Q: An exposed tyrosine, flanked by phenylalanines in a β-strand, marks this site on a DUF306 domain-containing protein from a Sphingomonadaceae bacterium.

The target is: MSATLLVGVLTAATTQPVEMVREYRADLEFVETDDGGVTRSMTRFAFPLDGGVIESPENLPGTVPMLTGTVTVDGAANMVASHMRLCRPDRSACEELARPELTFALGKSGTFYFAGPDFSVRLTLSPVED

The starting minibinder is: MKEPPWDSLARFEYKGREFFLVRLGDFLLEAEYDEELGDFVVEQAPGESENASEEEKREVRKKARKILREYRRENQ

Predicted starting complex, target first:
Amino acid sequence: MSATLLVGVLTAATTQPVEMVREYRADLEFVETDDGGVTRSMTRFAFPLDGGVIESPENLPGTVPMLTGTVTVDGAANMVASHMRLCRPDRSACEELARPELTFALGKSGTFYFAGPDFSVRLTLSPVED
Amino acid sequence: MKEPPWDSLARFEYKGREFFLVRLGDFLLEAEYDEELGDFVVEQAPGESENASEEEKREVRKKARKILREYRRENQ
């Protein structure tokens, strides 16, 4: 419907509603090896891009790492930049696993992966589709 | 402004060493700059696209290296 799209240029006045906040979803996989064997945990939470922060929910199971950080959207460049901190689970204070800086196009996914001596972590930030 | 040639770029430091991850389609590539070689050493991340042909893997590593050379130039 190309002609509709040209008429839709009139409706295209609504194609970039600034107030329309895109949500992203964090998918976090954590594998830890210790004397008792291998433990694998997976968690998922959503966060709004316009809030400027990424924070794990407070009620996560004790086997799941805590994720905190900032997220910046450069609308002119259509890019998302994030600076995060991952903390080992089940600790009284943050034992830092990594500080990923992750950059990707708005609407696309970003992936972080790291394998340390006794753990591995995979973090994927994906757009939430309406 | 041009769209980046990668789907995602991650940077992090571990024990004083700087590492990069480049997502190119189904490939996730790990990299570190080697001062002695004067270039990035690029490896496929574990568990990612292991069934791809050796030719595809080589081409993707080559592309990632080119991307990271440009990134380094822009951020020096």

How do they meet?

A: Every structure and binding effect here is a model's prediction, with no experiment behind it. The binder's first strand pairs with the target strand carrying E101 and T103, while its side chains reach the target's F112, Y113 and F114. Residues numbered above 76 are the target's; the others are the binder's unless stated. Each candidate is made from, and compared with, the best design so far, called the reference.

Q: Loop residue P4 rests against M79, and L9 shares a backbone hydrogen bond with T103. What do P4L and L9S do together?

A: They are predicted to be damaging, and the candidate cannot be placed reliably on the target. Serine favors strands less than leucine does, and removing proline may loosen the loop, so either mutation could be responsible.

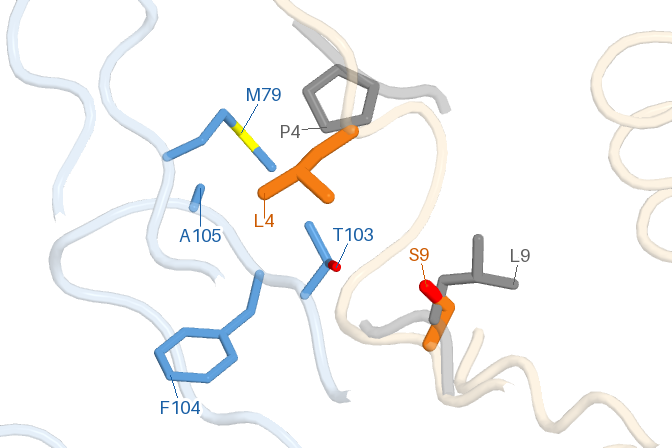
P4L and L9S are laid onto the reference pose near target M79, T103, F104 and A105, with old side chains gray, new ones orange and target residues blue. Throughout, dashed lines are the polar contacts of just the one model drawn; the text counts only contacts that most of the models share.

Q: W6, in the same loop, touches M79 and T103. R11 makes a backbone hydrogen bond and a salt bridge with E101. How about W6L with R11N?

A: That is a predicted loss, with no dependable binding arrangement. Giving up a broad ring and a complementary charge could both matter, but their effects cannot be separated.

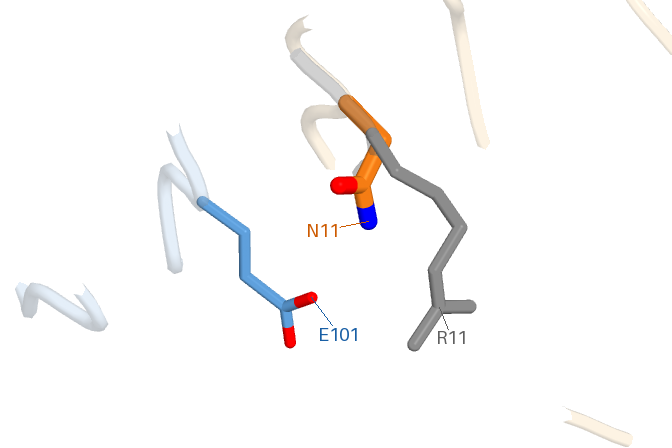
R11N is shown beside target E101.

Q: In the first strand, L9 pairs with T103 and A10 touches L102. What about L9V with A10V?

A: The pair is predicted to be advantageous and enters the reference. V9 keeps the backbone bond, and V10 reaches F112 as well as L102. Nearby, P4 gains contact with A105 and W6 with F104, while D7 pairs its backbone with A105. Valine's branched side chain favors an extended backbone, so the mutations may steady the strand while filling hydrophobic space, though neither can be credited alone.

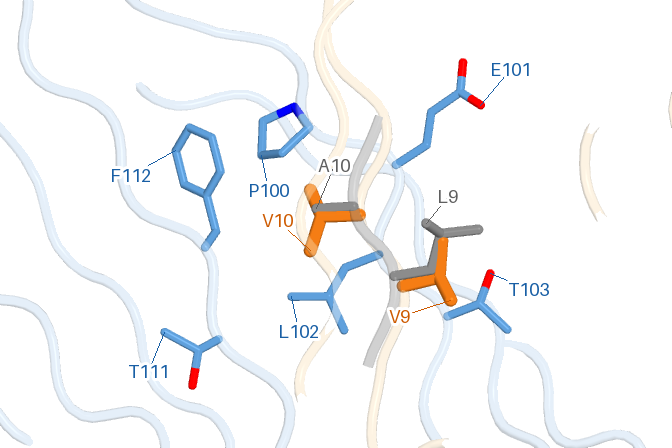
L9V and A10V appear with target P100 to T103, T111 and F112.

Q: W6 now lies against M79, T103 and F104. What happens with W6Y?

A: It brings a predicted gain and is carried forward. Y6 keeps M79 and T103 but gives up F104, and Y71 in the binder's helix gains a hydrogen bond to T103. The smaller ring may give Y71 room to approach.

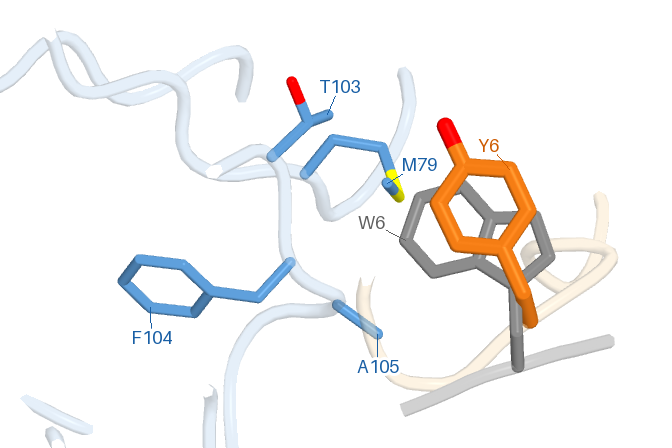
W6Y is drawn with target M79, T103, F104 and A105.

Q: P4 contacts M79 and A105, while loop residue E48 only grazes R122. How does P4L with E48H fare?

A: A large loss is predicted. L4 keeps proline's partners and adds F104, but Y6 loses M79, and H48 has no lasting target contact. Leucine may disturb Y6, or removing a negative charge near R122 may cost something.

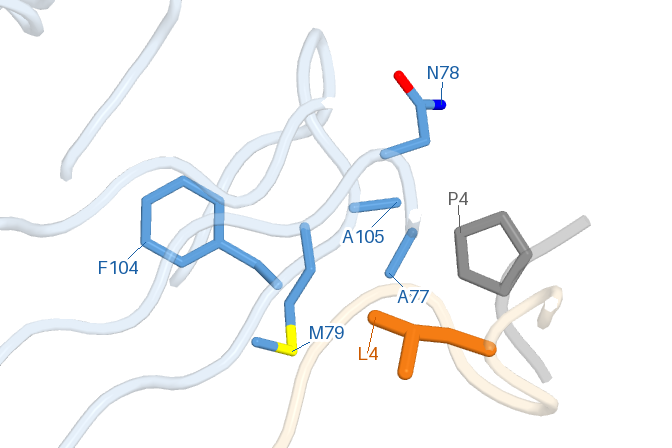
P4L is shown near target A77, N78, M79, F104 and A105.

Q: L21, in the second strand, sits against F112 and Y113. What does L21V do?

A: It is predicted to be advantageous and joins the reference. V21 itself only brushes T111 and Y113, but S8 regains its starting contact with G110 and its hydrogen bond to the T111 backbone, and R23 meets S109. A shorter side chain probably lets its neighbors settle closer.

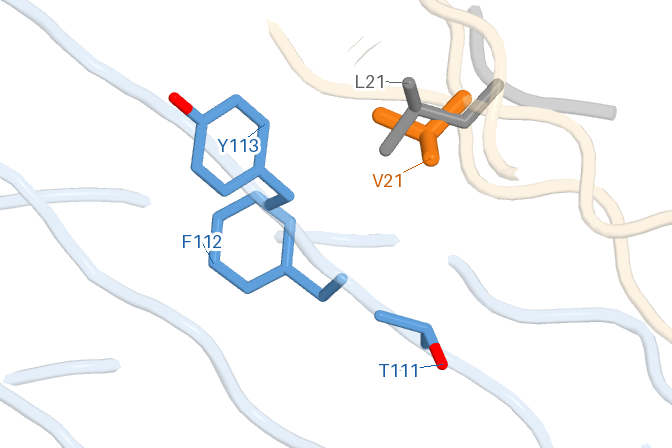
L21V appears beside target T111, F112 and Y113.

Q: R23, also in the second strand, touches S109 and hydrogen-bonds to T111. Loop residue P46 rests on Y113, with a backbone hydrogen bond to R122. What about R23K with P46L?

A: This candidate is predicted to be severely damaging and has no trustworthy pose. Lysine keeps the charge but lacks arginine's flat, hydrogen-bonding tip, and leucine lacks proline's restraint on the loop. Either could explain it.

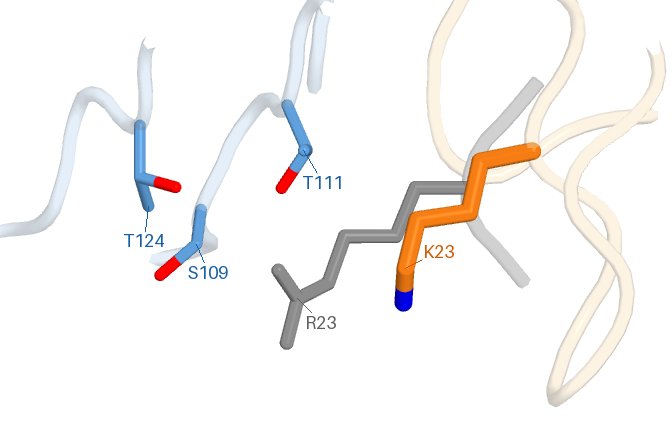
R23K is drawn with target S109, T111 and T124.

Q: V21 lightly touches T111 and Y113. What follows from V21A?

A: A large predicted loss follows. A21 makes no steady contact, D7 loses K108, and S8 loses both G110 and T111. With leucine and alanine each faring worse than valine, this position seems to need an intermediate size, perhaps helped by valine's preference for strands.

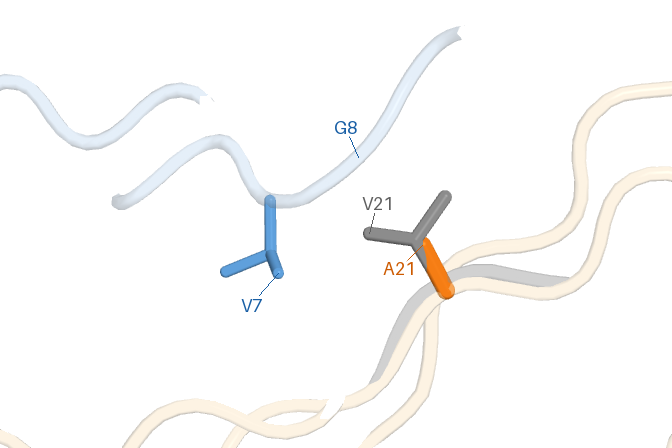
V21A is shown with the old binder laid onto the new pose, alongside the target's V7 and G8.

Q: D7, at the start of the first strand, pairs with the A105 backbone and touches K108. And D7G?

A: It is predicted to be very damaging, leaving the binder's placement uncertain. Glycine can still make backbone hydrogen bonds, so the likely cost is a floppier strand end or the missing side chain beside K108.

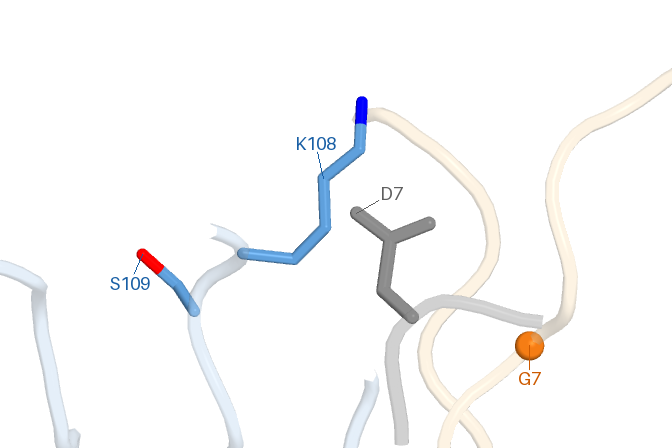
D7G is laid onto the reference pose near target K108 and S109.

Q: What does R23T do, given arginine's contact with S109 and hydrogen bond to T111?

A: The result is a predicted loss. T23 hydrogen-bonds to the T111 backbone but misses S109, and S8 loses G110 and T111. Arginine's reach may help seat this stretch of the target.

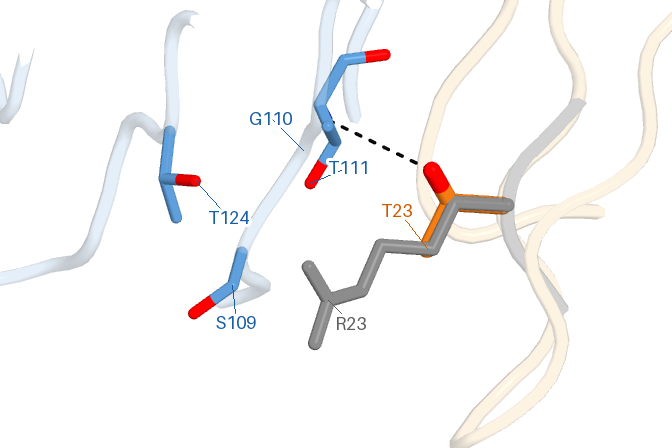
R23T appears with target S109, G110, T111 and T124.

Q: Y6 covers M79 and T103. How does Y6T compare?

A: The predicted loss is large, and no convincing complex emerges. Threonine keeps a hydroxyl but has no ring. Tyrosine and tryptophan both contact this patch, which suggests that a broad aromatic surface matters.

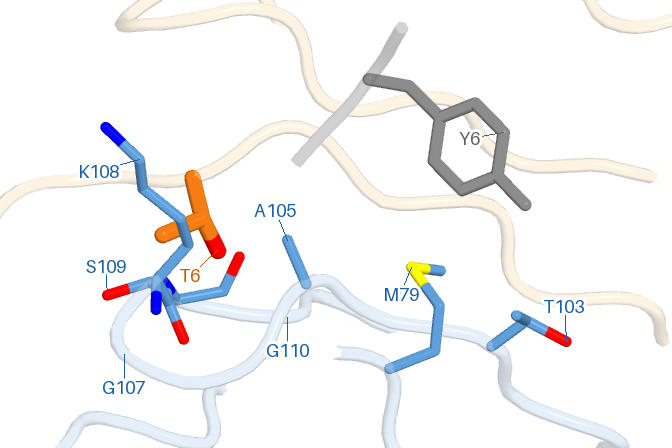
Y6T is laid onto the reference pose near target M79, T103, A105 and G107 to G110.

Q: V10 nestles among P100, L102 and F112, and R23 meets S109 and T111. What about V10M with R23V?

A: Together they are predicted to be highly damaging, with no reliable pose. Methionine may be too long for the hollow, and valine's side chain cannot hydrogen-bond to T111, but the blame cannot be divided.

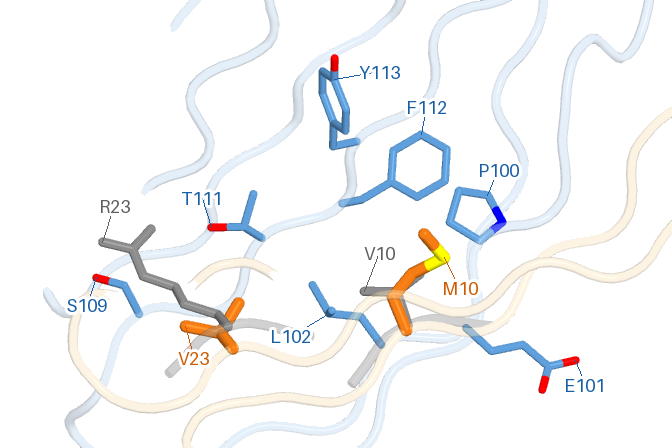
V10M and R23V are drawn with target P100 to L102, S109 and T111 to Y113.

Q: E30, in the third strand, skims Y113, and Y71 hydrogen-bonds to T103. What comes of E30Y with Y71K?

A: A large loss is predicted, and the binding arrangement is unresolved. Lysine may fail to replace the bond to T103, or the new ring may crowd Y113.

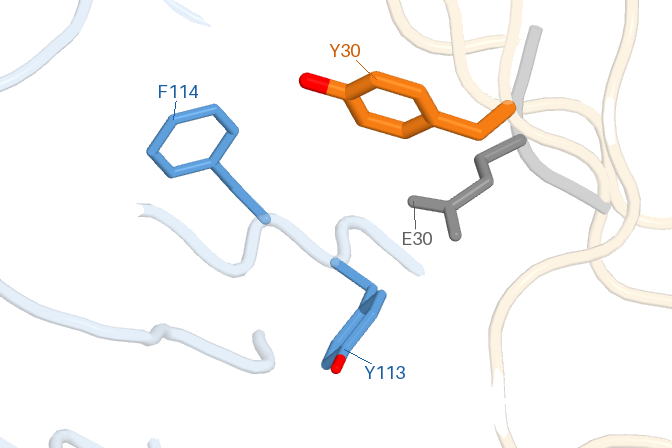
E30Y is shown beside target Y113 and F114.

Q: And E30K alone, at that same glancing contact with Y113?

A: It is predicted to be tolerated, with about no change, so the reference keeps E30. K30 has no stable target contact, suggesting that charge here matters little.

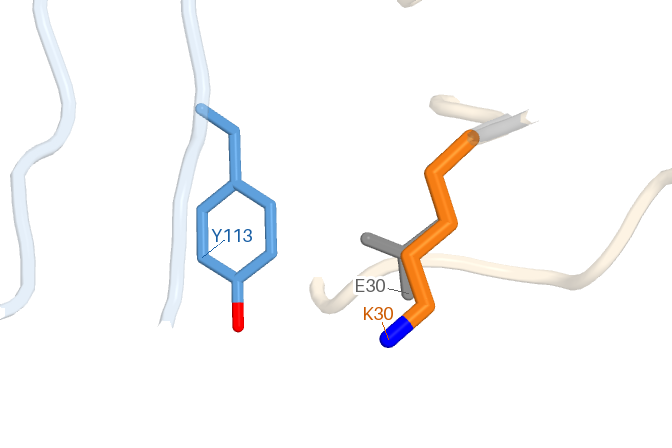
E30K appears near target Y113.

Q: F12, in the first strand, lies against P100, F112 and F114. What does F12I do?

A: It is predicted to be strongly damaging. I12 keeps both target phenylalanines but loses P100. Farther off, S8 loses G110 and T111, and R23 loses S109. The full ring may set how the whole strand sits.

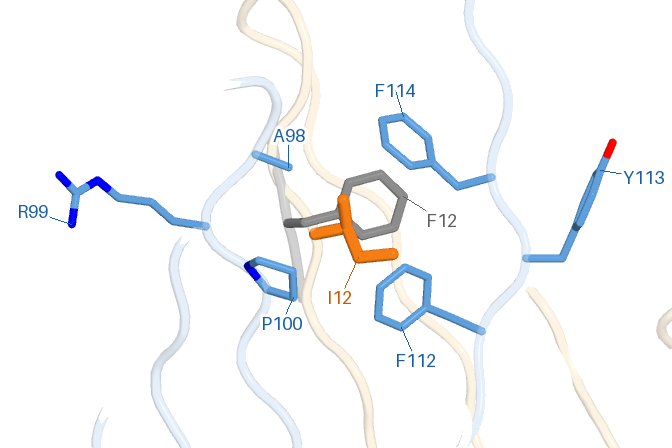
F12I is drawn with target A98 to P100 and F112 to F114.

Q: How does R23Q fare at the position touching S109 and bonding to T111?

A: It gives a predicted loss. Q23 still hydrogen-bonds to T111 but misses S109, while S8 loses G110 and binder L28 loses Y113. As with threonine, a hydrogen bond seems insufficient without arginine's length or charge.

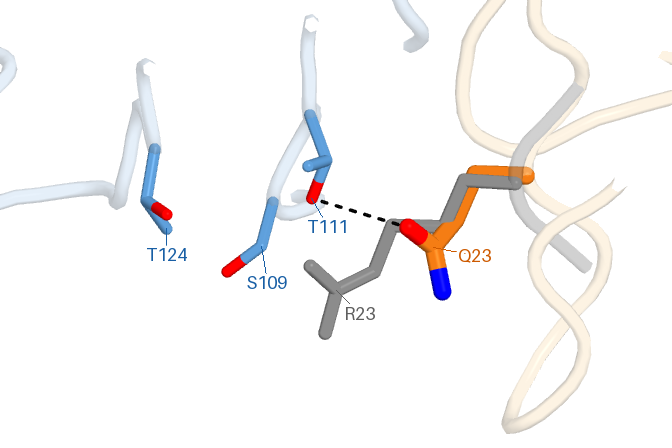
R23Q is shown with target S109, T111 and T124.

Q: Y14, at the end of the first strand, contacts F114 and F119. What about Y14L?

A: That mutation is predicted to be damaging. L14 retains F114 but not F119, probably because it cannot span both rings as tyrosine does.

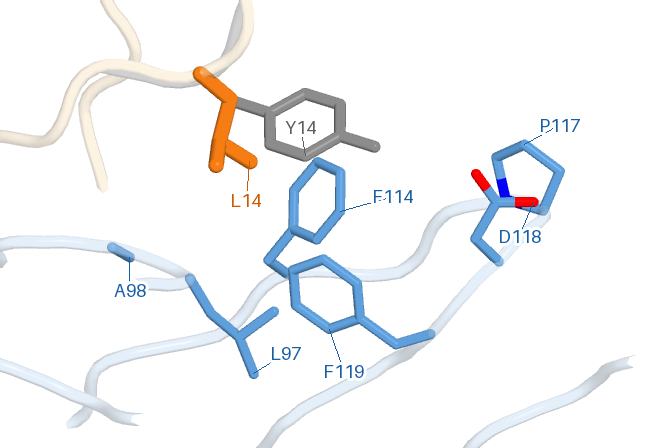
Y14L appears with target L97, A98, F114 and P117 to F119.

Q: Which design comes out best overall?

A: The reference carrying W6Y, L9V, A10V and L21V does, with a confidently modelled interface and a large predicted gain over the start.

Its sequence is: MKEPPYDSVVRFEYKGREFFVVRLGDFLLEAEYDEELGDFVVEQAPGESENASEEEKREVRKKARKILREYRRENQ

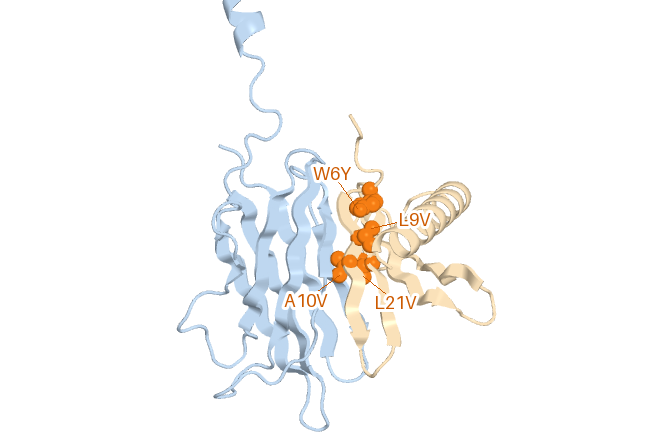
The whole final complex shows the target in pale blue and the binder in pale orange, with side chains that differ from the start as orange spheres.

Q: What does this target want from a binder?

A: The predictions favor a firm strand whose D7, V9 and R11 pair with the backbone of target A105, T103 and E101. Along it they favor a compact valine at 10 and aromatic rings at 12 and 14, covering the hydrophobic surface from L102 to F119. Tyrosine suits position 6 over M79 and T103, valine suits 21, and arginine at 23 reaches S109 and T111, close to where S8 bonds. In support, P4 meets M79, Y71 bonds to T103, and L28, A45 and P46 surround Y113, while R11 and K15 form salt bridges with E101 and D118, respectively.

They disfavor glycine at 7, removing the rings at 6, 12 or 14, shortening R23, and alanine or leucine in place of V21. Above all, they favor side chains that let the rest of the interface settle, even when those side chains touch less of the target themselves.